Researcher: The target is a BLUF domain-containing protein from Erythrobacter.

Target sequence: MAFTNPVMLQVIYSSKAASQIGPGDVFRIIQQSARNNGKAGLTGFLIYQNGRFFQVLEGEKPPIDDVMRRVERDPRHSAITIISRREIDERAFPAWRMKRLCTQEVPGPLREIAPELEMAPPPIRSAATRFLAALQD

Starting binder: MSMEEKRKIREARIKRLKKELERLEKRLKANEKEMKELEENGGGGGNDEKMEKLKKEKRRILRIMNKLMQMLFELLQEEEEEEEAEEARQ

Backbone model:
């Protein structure tokens, strides 16, 4: 069913910090990206764990496309994987103007590692769980 | 406590945490340099023990840095939420 407003998109992607980026610079990168995305009217969240990023973006198509183009061109990111890109009827995280989660590298179920995501829709919880279960080498 | 006082306290905490993160970045770089020099010099039988100590220190530094980053993100998110609430009232 079409709404009178523009259709919103939801993108889920993962990536890695480029090898030349030191762990100490990661804070600045995450803060700049998340704040810019929030100012662009996007909602969603970012998980950072041990040099890896998992991000859910929700919003109108033009800001989403702008962010994805910047991520693809950004030499500070590598191994970009688009997990999902789909149209949504309403935001899953309307109150989260790019919430930032920095999790410890500890194996475990999602509810112990990122309890804030316990109420997330099942597809997002599954994607986050697979991301957090992936081994880093 | 007034909103102005809360903002001043938060700003001071943010500044302190950023300074500590910078100190840990310097320690991490020094640790990584020492590990590289040990590998390039091809040290003798004691090389494995020294390398293991350096790796243990690196893991500790990274864990502390992750804790500091999470604390900073929480404080900055509070700041952003206050800015959004203020804008919505205008």
């Amino acid at each position: 069913m079409a709404f009178t407003n523009p259709v919103m998109l939801q993108v889920i992607y993962s990536s890695k910090a480029a090898s030349q980026i030191g762990p100490g610079d990661v804070f600045r990168i995450i803060q700049q990206s998340a704040r810019n995305n929030g100012k662009a009217g996007l909602t969603g969240f970012l998980i950072y764990q041990n040099g890896r990023f998992f991000q859910v973006l929700e919003g109108e198509k033009p800001p989403i496309d702008d962010v994805m183009r910047r991520v693809e061109r950004d030499p500070r990111h590598s191994a970009i994987t688009i997990i999902s890109r789909r149209e949504i009827d309403e935001r899953a995280f309307p109150a989260w103007r790019m919430k930032r989660l920095c999790t410890q590298e500890v194996p475990g179920p999602l509810r112990e590692i990122a309890p804030e995501l316990e109420m997330a829709p099942p597809p997002i919880r599954s994607a986050a769980t697979r991301f957090l279960a992936a081994l880093q080498d | 406590m007034s909103m102005e006082e809360k903002r001043k306290i938060r700003e001071a905490r943010i500044k302190r945490l950023k300074k500590e993160l910078e100190r840990l970045e310097k320690r991490l770089k020094a640790n990584e340099k020492e590990m590289k020099e040990l590998e390039e010099n091809g040290g003798g039988g004691g090389n494995d023990e020294k390398m293991e100590k350096l790796k243990k220190e690196k893991r500790r530094i990274l864990r502390i840095m992750n804790k500091l980053m999470q604390m900073l993100f929480e404080l900055l998110q509070e700041e952003e939420e206050e800015e959004e609430a203020e804008e919505a009232r205008q």

Modeller: Every structure and binding outcome here is computed rather than measured.

Researcher: The first design replaces M with F at position 69 and E with H at 80, both in the binder's second helix. M69 touches target F27, Y48 and C102; E80 bonds with target Q31, R35 and R100. Could you tell me if this weakens binding?

Modeller: Yes, predicted binding is far weaker. No reliable pose emerges. Histidine would probably lose glutamate's salt bridges, but either replacement could be responsible.

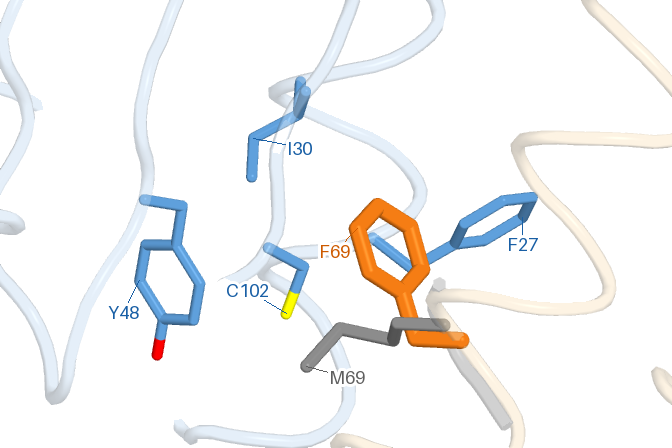
M to F at 69 on the earlier pose, old side chain gray and new orange, with target F27, I30, Y48 and C102 blue. These views use one predicted model apiece and draw its polar contacts as dashes; the text counts only contacts that most of the models share.

Researcher: What's the verdict on E to Q at both 25 and 80? E25, in the first helix, sits near the like-charged target D25; E80 pairs with the arginines.

Modeller: Unfavorable: weaker predicted binding. The placement is uncertain, but losing E80's charge may outweigh any relief of repulsion at 25.

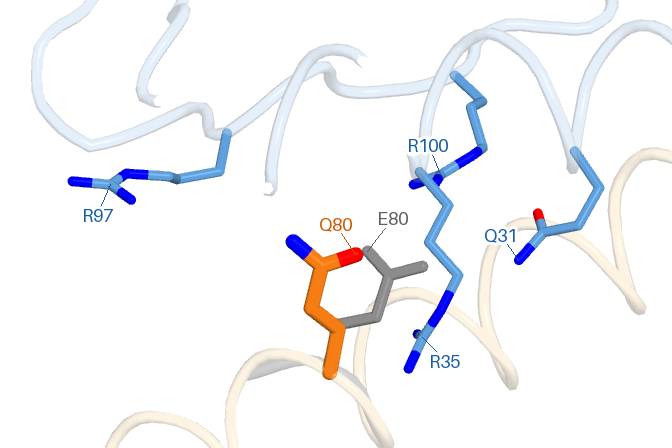
E to Q at 80 on the earlier pose, with target Q31, R35, R97 and R100.

Researcher: True or false: L to E at 62 with F to I at 73 strengthens binding. L62 has no steady contact; F73 touches target F27, I30, Q31, R100 and C102.

Modeller: True, predicted binding improves, making this the running best. The binder shifts: E62 meets target P23, I73 touches target F27, I30, R100 and T103, and E25 pairs with target R28. A smaller hydrophobic side chain at 73 may let the helix settle differently, though neither replacement is isolated.

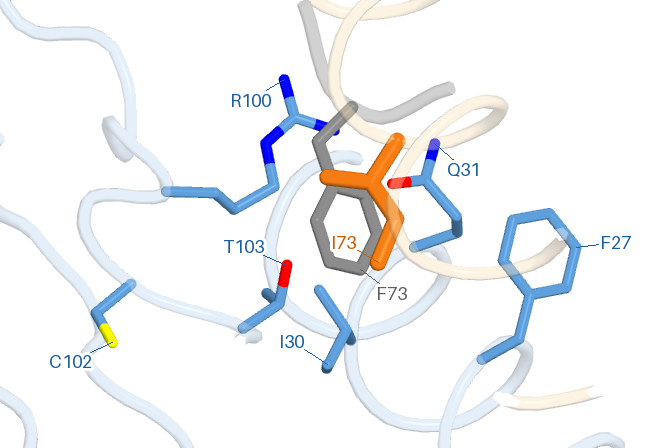
F to I at 73, with target F27, I30, Q31, R100, C102 and T103.

Researcher: Would E to D at both 80 and 87 beat the running best? E80 now pairs with target R100; E87 has no steady partner.

Modeller: Probably not; it is predicted to fall far short. D80 pairs with target R35 instead, D87 stays free, and the shifted binder loses packing at 70 and 73. Side-chain length may matter alongside charge.

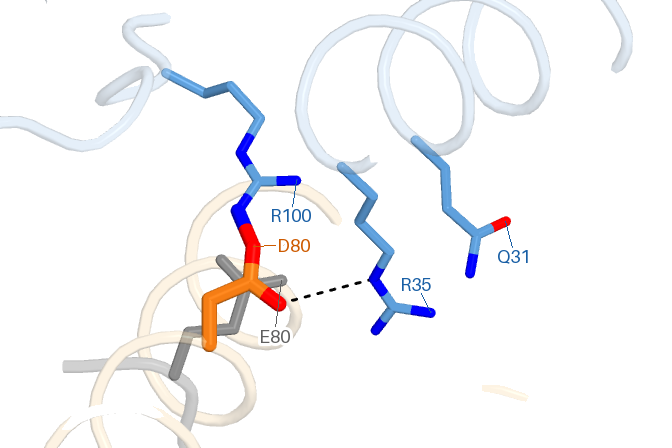
E to D at 80, with target Q31, R35 and R100.

Researcher: Does M to F at 69 alone weaken binding? M69 now rests against target V26, F27 and Y48.

Modeller: Yes, considerably, in the prediction. There is no dependable pose. Perhaps a rigid ring cannot fit where flexible methionine does in this arrangement.

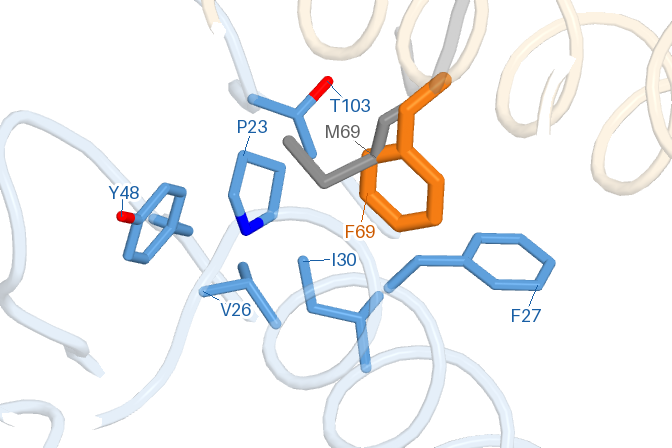
M to F at 69 on the earlier pose, with target P23, V26, F27, I30, Y48 and T103.

Researcher: And the verdict on K to R at 67, a second-helix residue without steady target contact?

Modeller: Unfavorable: much weaker predicted binding. The binder cannot be placed reliably. The charge is unchanged, and the contacts offer no explanation.

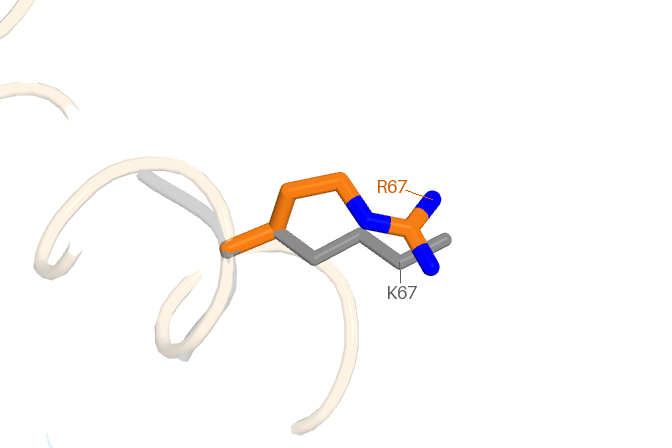
K to R at 67 on the earlier pose, with no target residue close enough to draw.

Researcher: True or false: R to P at 23 with K to R at 67 strengthens binding. Neither old residue steadily touches the target.

Modeller: False; predicted binding gets far weaker. The pose is again unresolved. Proline could disrupt the first helix, but R67 fared badly without it.

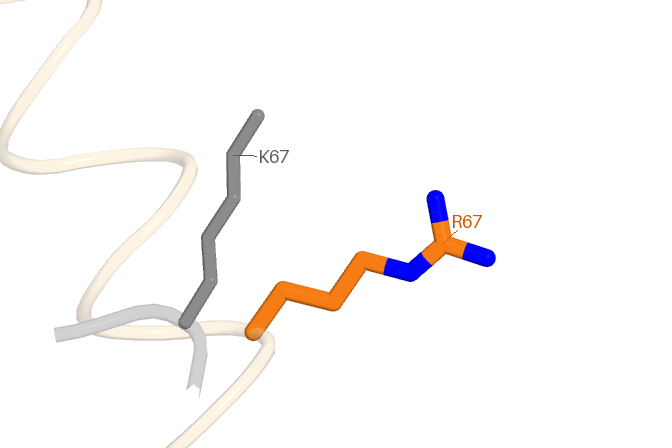
K to R at 67, with no target residue close enough to draw.

Researcher: Would Q to E at 77 beat the running best? Q77, in the second helix, touches target K99 and hydrogen-bonds to target R100's side chain and backbone.

Modeller: Probably not; the prediction puts it far behind. No convincing pose forms. Glutamate looks suited to those positive neighbors, but lacks glutamine's amide donor, which the backbone bond may need.

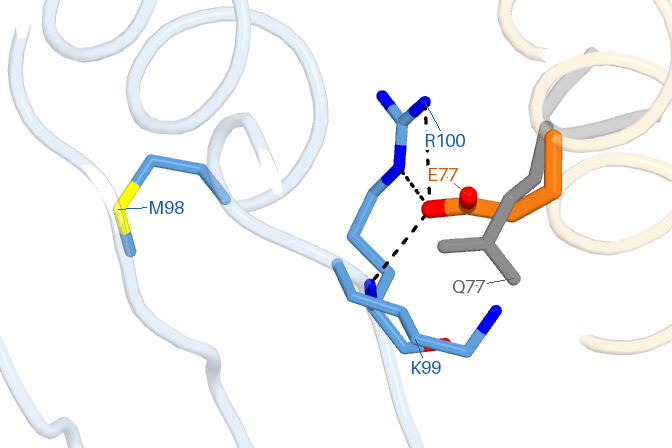
Q to E at 77, with target M98, K99 and R100.

Researcher: Is binding weaker with E to K at 32 and M to F at 69? E32 has no steady contact; M69 touches target V26, F27 and Y48.

Modeller: Yes, it is predicted to be much weaker. The pose stays uncertain, so the first-helix charge reversal apparently cannot rescue F69.

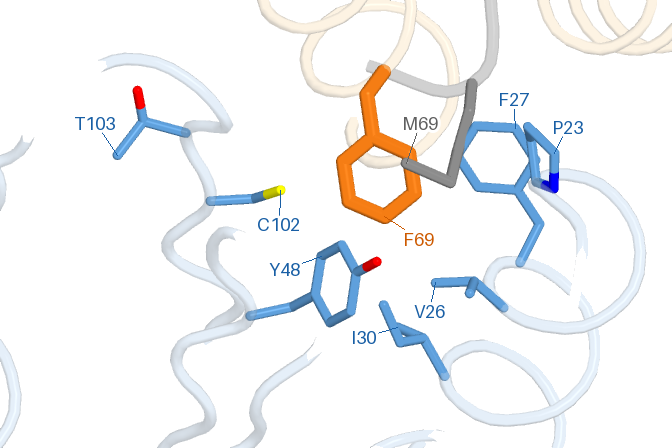
M to F at 69, with target P23, V26, F27, I30, Y48, C102 and T103.

Researcher: What's the verdict on E to I at 25 with Q to E at 77? E25 pairs with target R28 near target D25; Q77 bonds to target R100.

Modeller: Unfavorable: far weaker predicted binding. No trustworthy pose appears. Isoleucine cannot form a salt bridge, but E77 alone already did poorly, leaving I25's effect unclear.

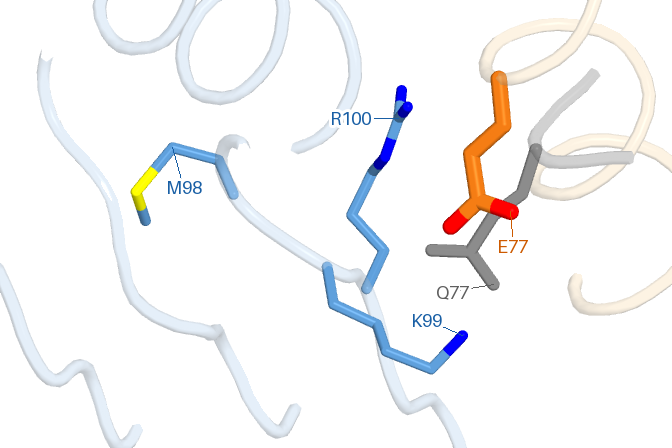
Q to E at 77, with target M98, K99 and R100.

Researcher: True or false: L to A at 72 with E to K at 80 strengthens binding. L72 lies against target F27; E80 pairs with target R100.

Modeller: False; computed binding drops sharply. The binder finds no clear position. Alanine would cover less of the aromatic ring, and lysine would face a like charge; either could hurt.

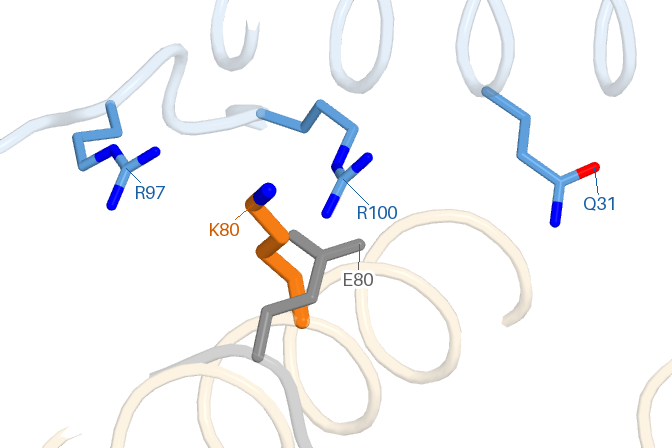
E to K at 80, with target Q31, R97 and R100.

Researcher: Would E to H at 25 with K to R at 67 beat the running best? E25 sits by target D25 and R28; K67 has no steady partner.

Modeller: Most likely, yes; it is predicted to bind better and becomes the running best. The pose shifts, with H25 against target G22 and P23. Binder L21 and E22 also reach that proline, and K18 regains target F27. R67 has no steady contact and did badly alone, so H25 probably makes the difference, perhaps by laying its ring against the target's loop.

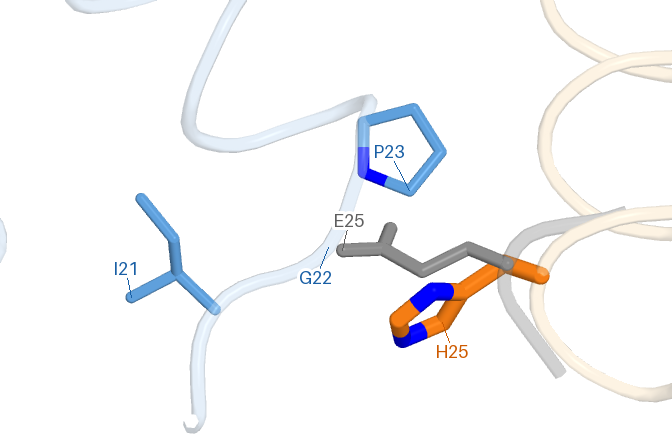
E to H at 25, the old binder laid onto the new pose, with target I21, G22 and P23.

Researcher: Does Q to W at 77 weaken binding? Q77 still hydrogen-bonds to target R100's backbone and side chain.

Modeller: Yes, the prediction is weaker. W77 only grazes target R97, M98 and R100, apparently giving up hydrogen bonds for little packing.

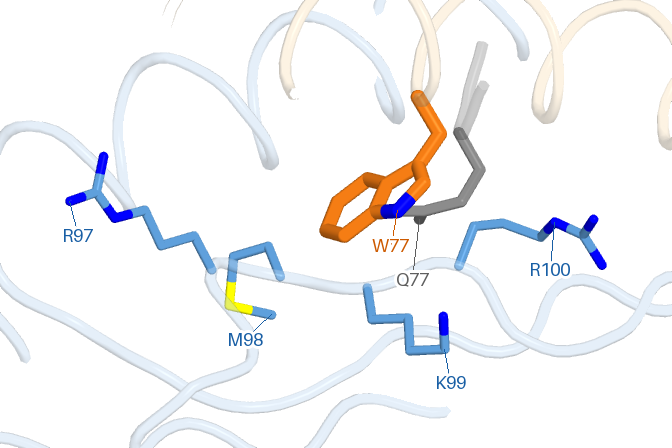
Q to W at 77, with target R97, M98, K99 and R100.

Researcher: What's the verdict on M to F at 69 here? M69 now touches target P23, V26 and Y48.

Modeller: Favorable: stronger predicted binding, and a new running best. F69 keeps those neighbors and adds target I30. Binder R63 pairs with target E105 and N66 hydrogen-bonds to target N50, though Q70 loses two backbone bonds. The shift that accompanied H25 and R67 may have made room for the ring in this hydrophobic patch.

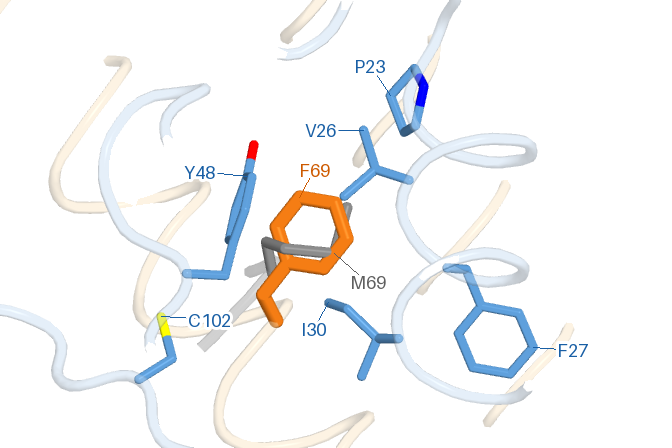
M to F at 69, with target P23, V26, F27, I30, Y48 and C102.

Researcher: True or false: E to M at 62 strengthens binding. E62 lies against target N50.

Modeller: False; predicted binding gets much weaker. M62 touches target N50 and E105, but binder R63 loses its salt bridge to E105. A greasy side chain may disturb this polar cluster.

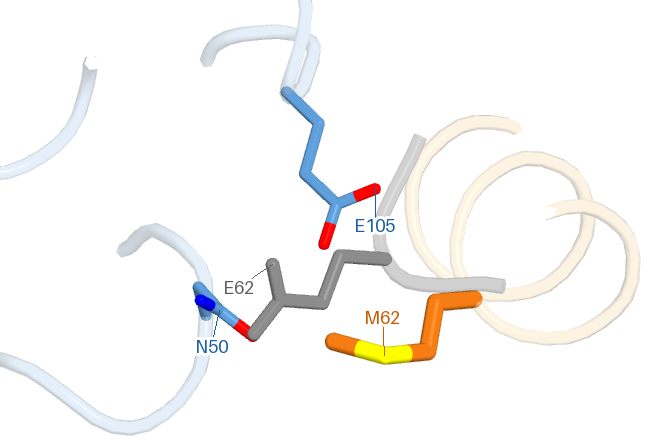
E to M at 62, with target N50 and E105.

Researcher: Would I to L at 73 with Q to E at 77 beat the running best? I73 touches target I30 and R100; Q77 now just brushes R100.

Modeller: Probably not; it is expected to fall well short. E77 forms a salt bridge with target R100, but L73 trades target I30 for C102. The binder shifts, losing H25's contact with target G22 and the N66 hydrogen bond to target N50. Those losses may outweigh the new bridge, though neither replacement can be blamed alone.

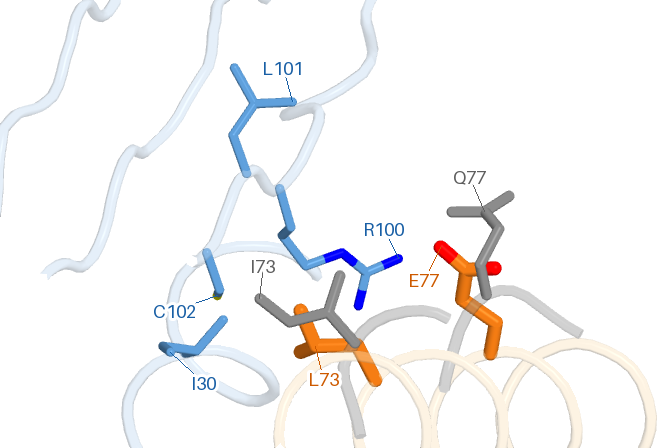
I to L at 73 and Q to E at 77, with target I30, R100, L101 and C102.

Researcher: Which design is best overall?

Modeller: The one carrying H25, E62, R67, F69 and I73. It is predicted to bind far better than the start, with a confidently modelled interface.

Final binder: MSMEEKRKIREARIKRLKKELERLHKRLKANEKEMKELEENGGGGGNDEKMEKLKKEKRRIERIMNRLFQMLIELLQEEEEEEEAEEARQ

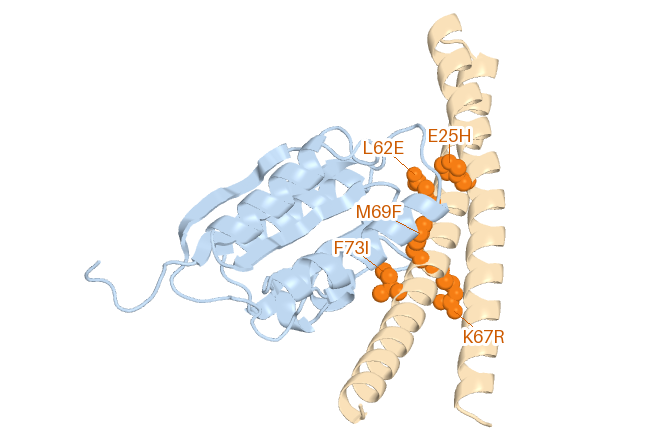
The final complex, target pale blue and binder pale orange, with side chains that differ from the start as orange spheres.

Researcher: What does this target want from a binder?

Modeller: The predictions favor a hydrophobic center: binder F69, L72, I73 and L76 covering target P23, V26, F27, I30 and Y48. The ring at 69 helps only once H25 and R67 are present, with H25 against target G22 and P23.

Around that center, they favor polar side chains: binder E62 and N66 by target N50, R63 paired with target E105, Q70 bonded to target C102's backbone, and E80 paired with target R100.

They disfavor methionine at 62 and glutamate or tryptophan at 77. Every design that replaces E80 also scores worse, though always with a second replacement, so keeping that glutamate's charge and reach is the safer choice.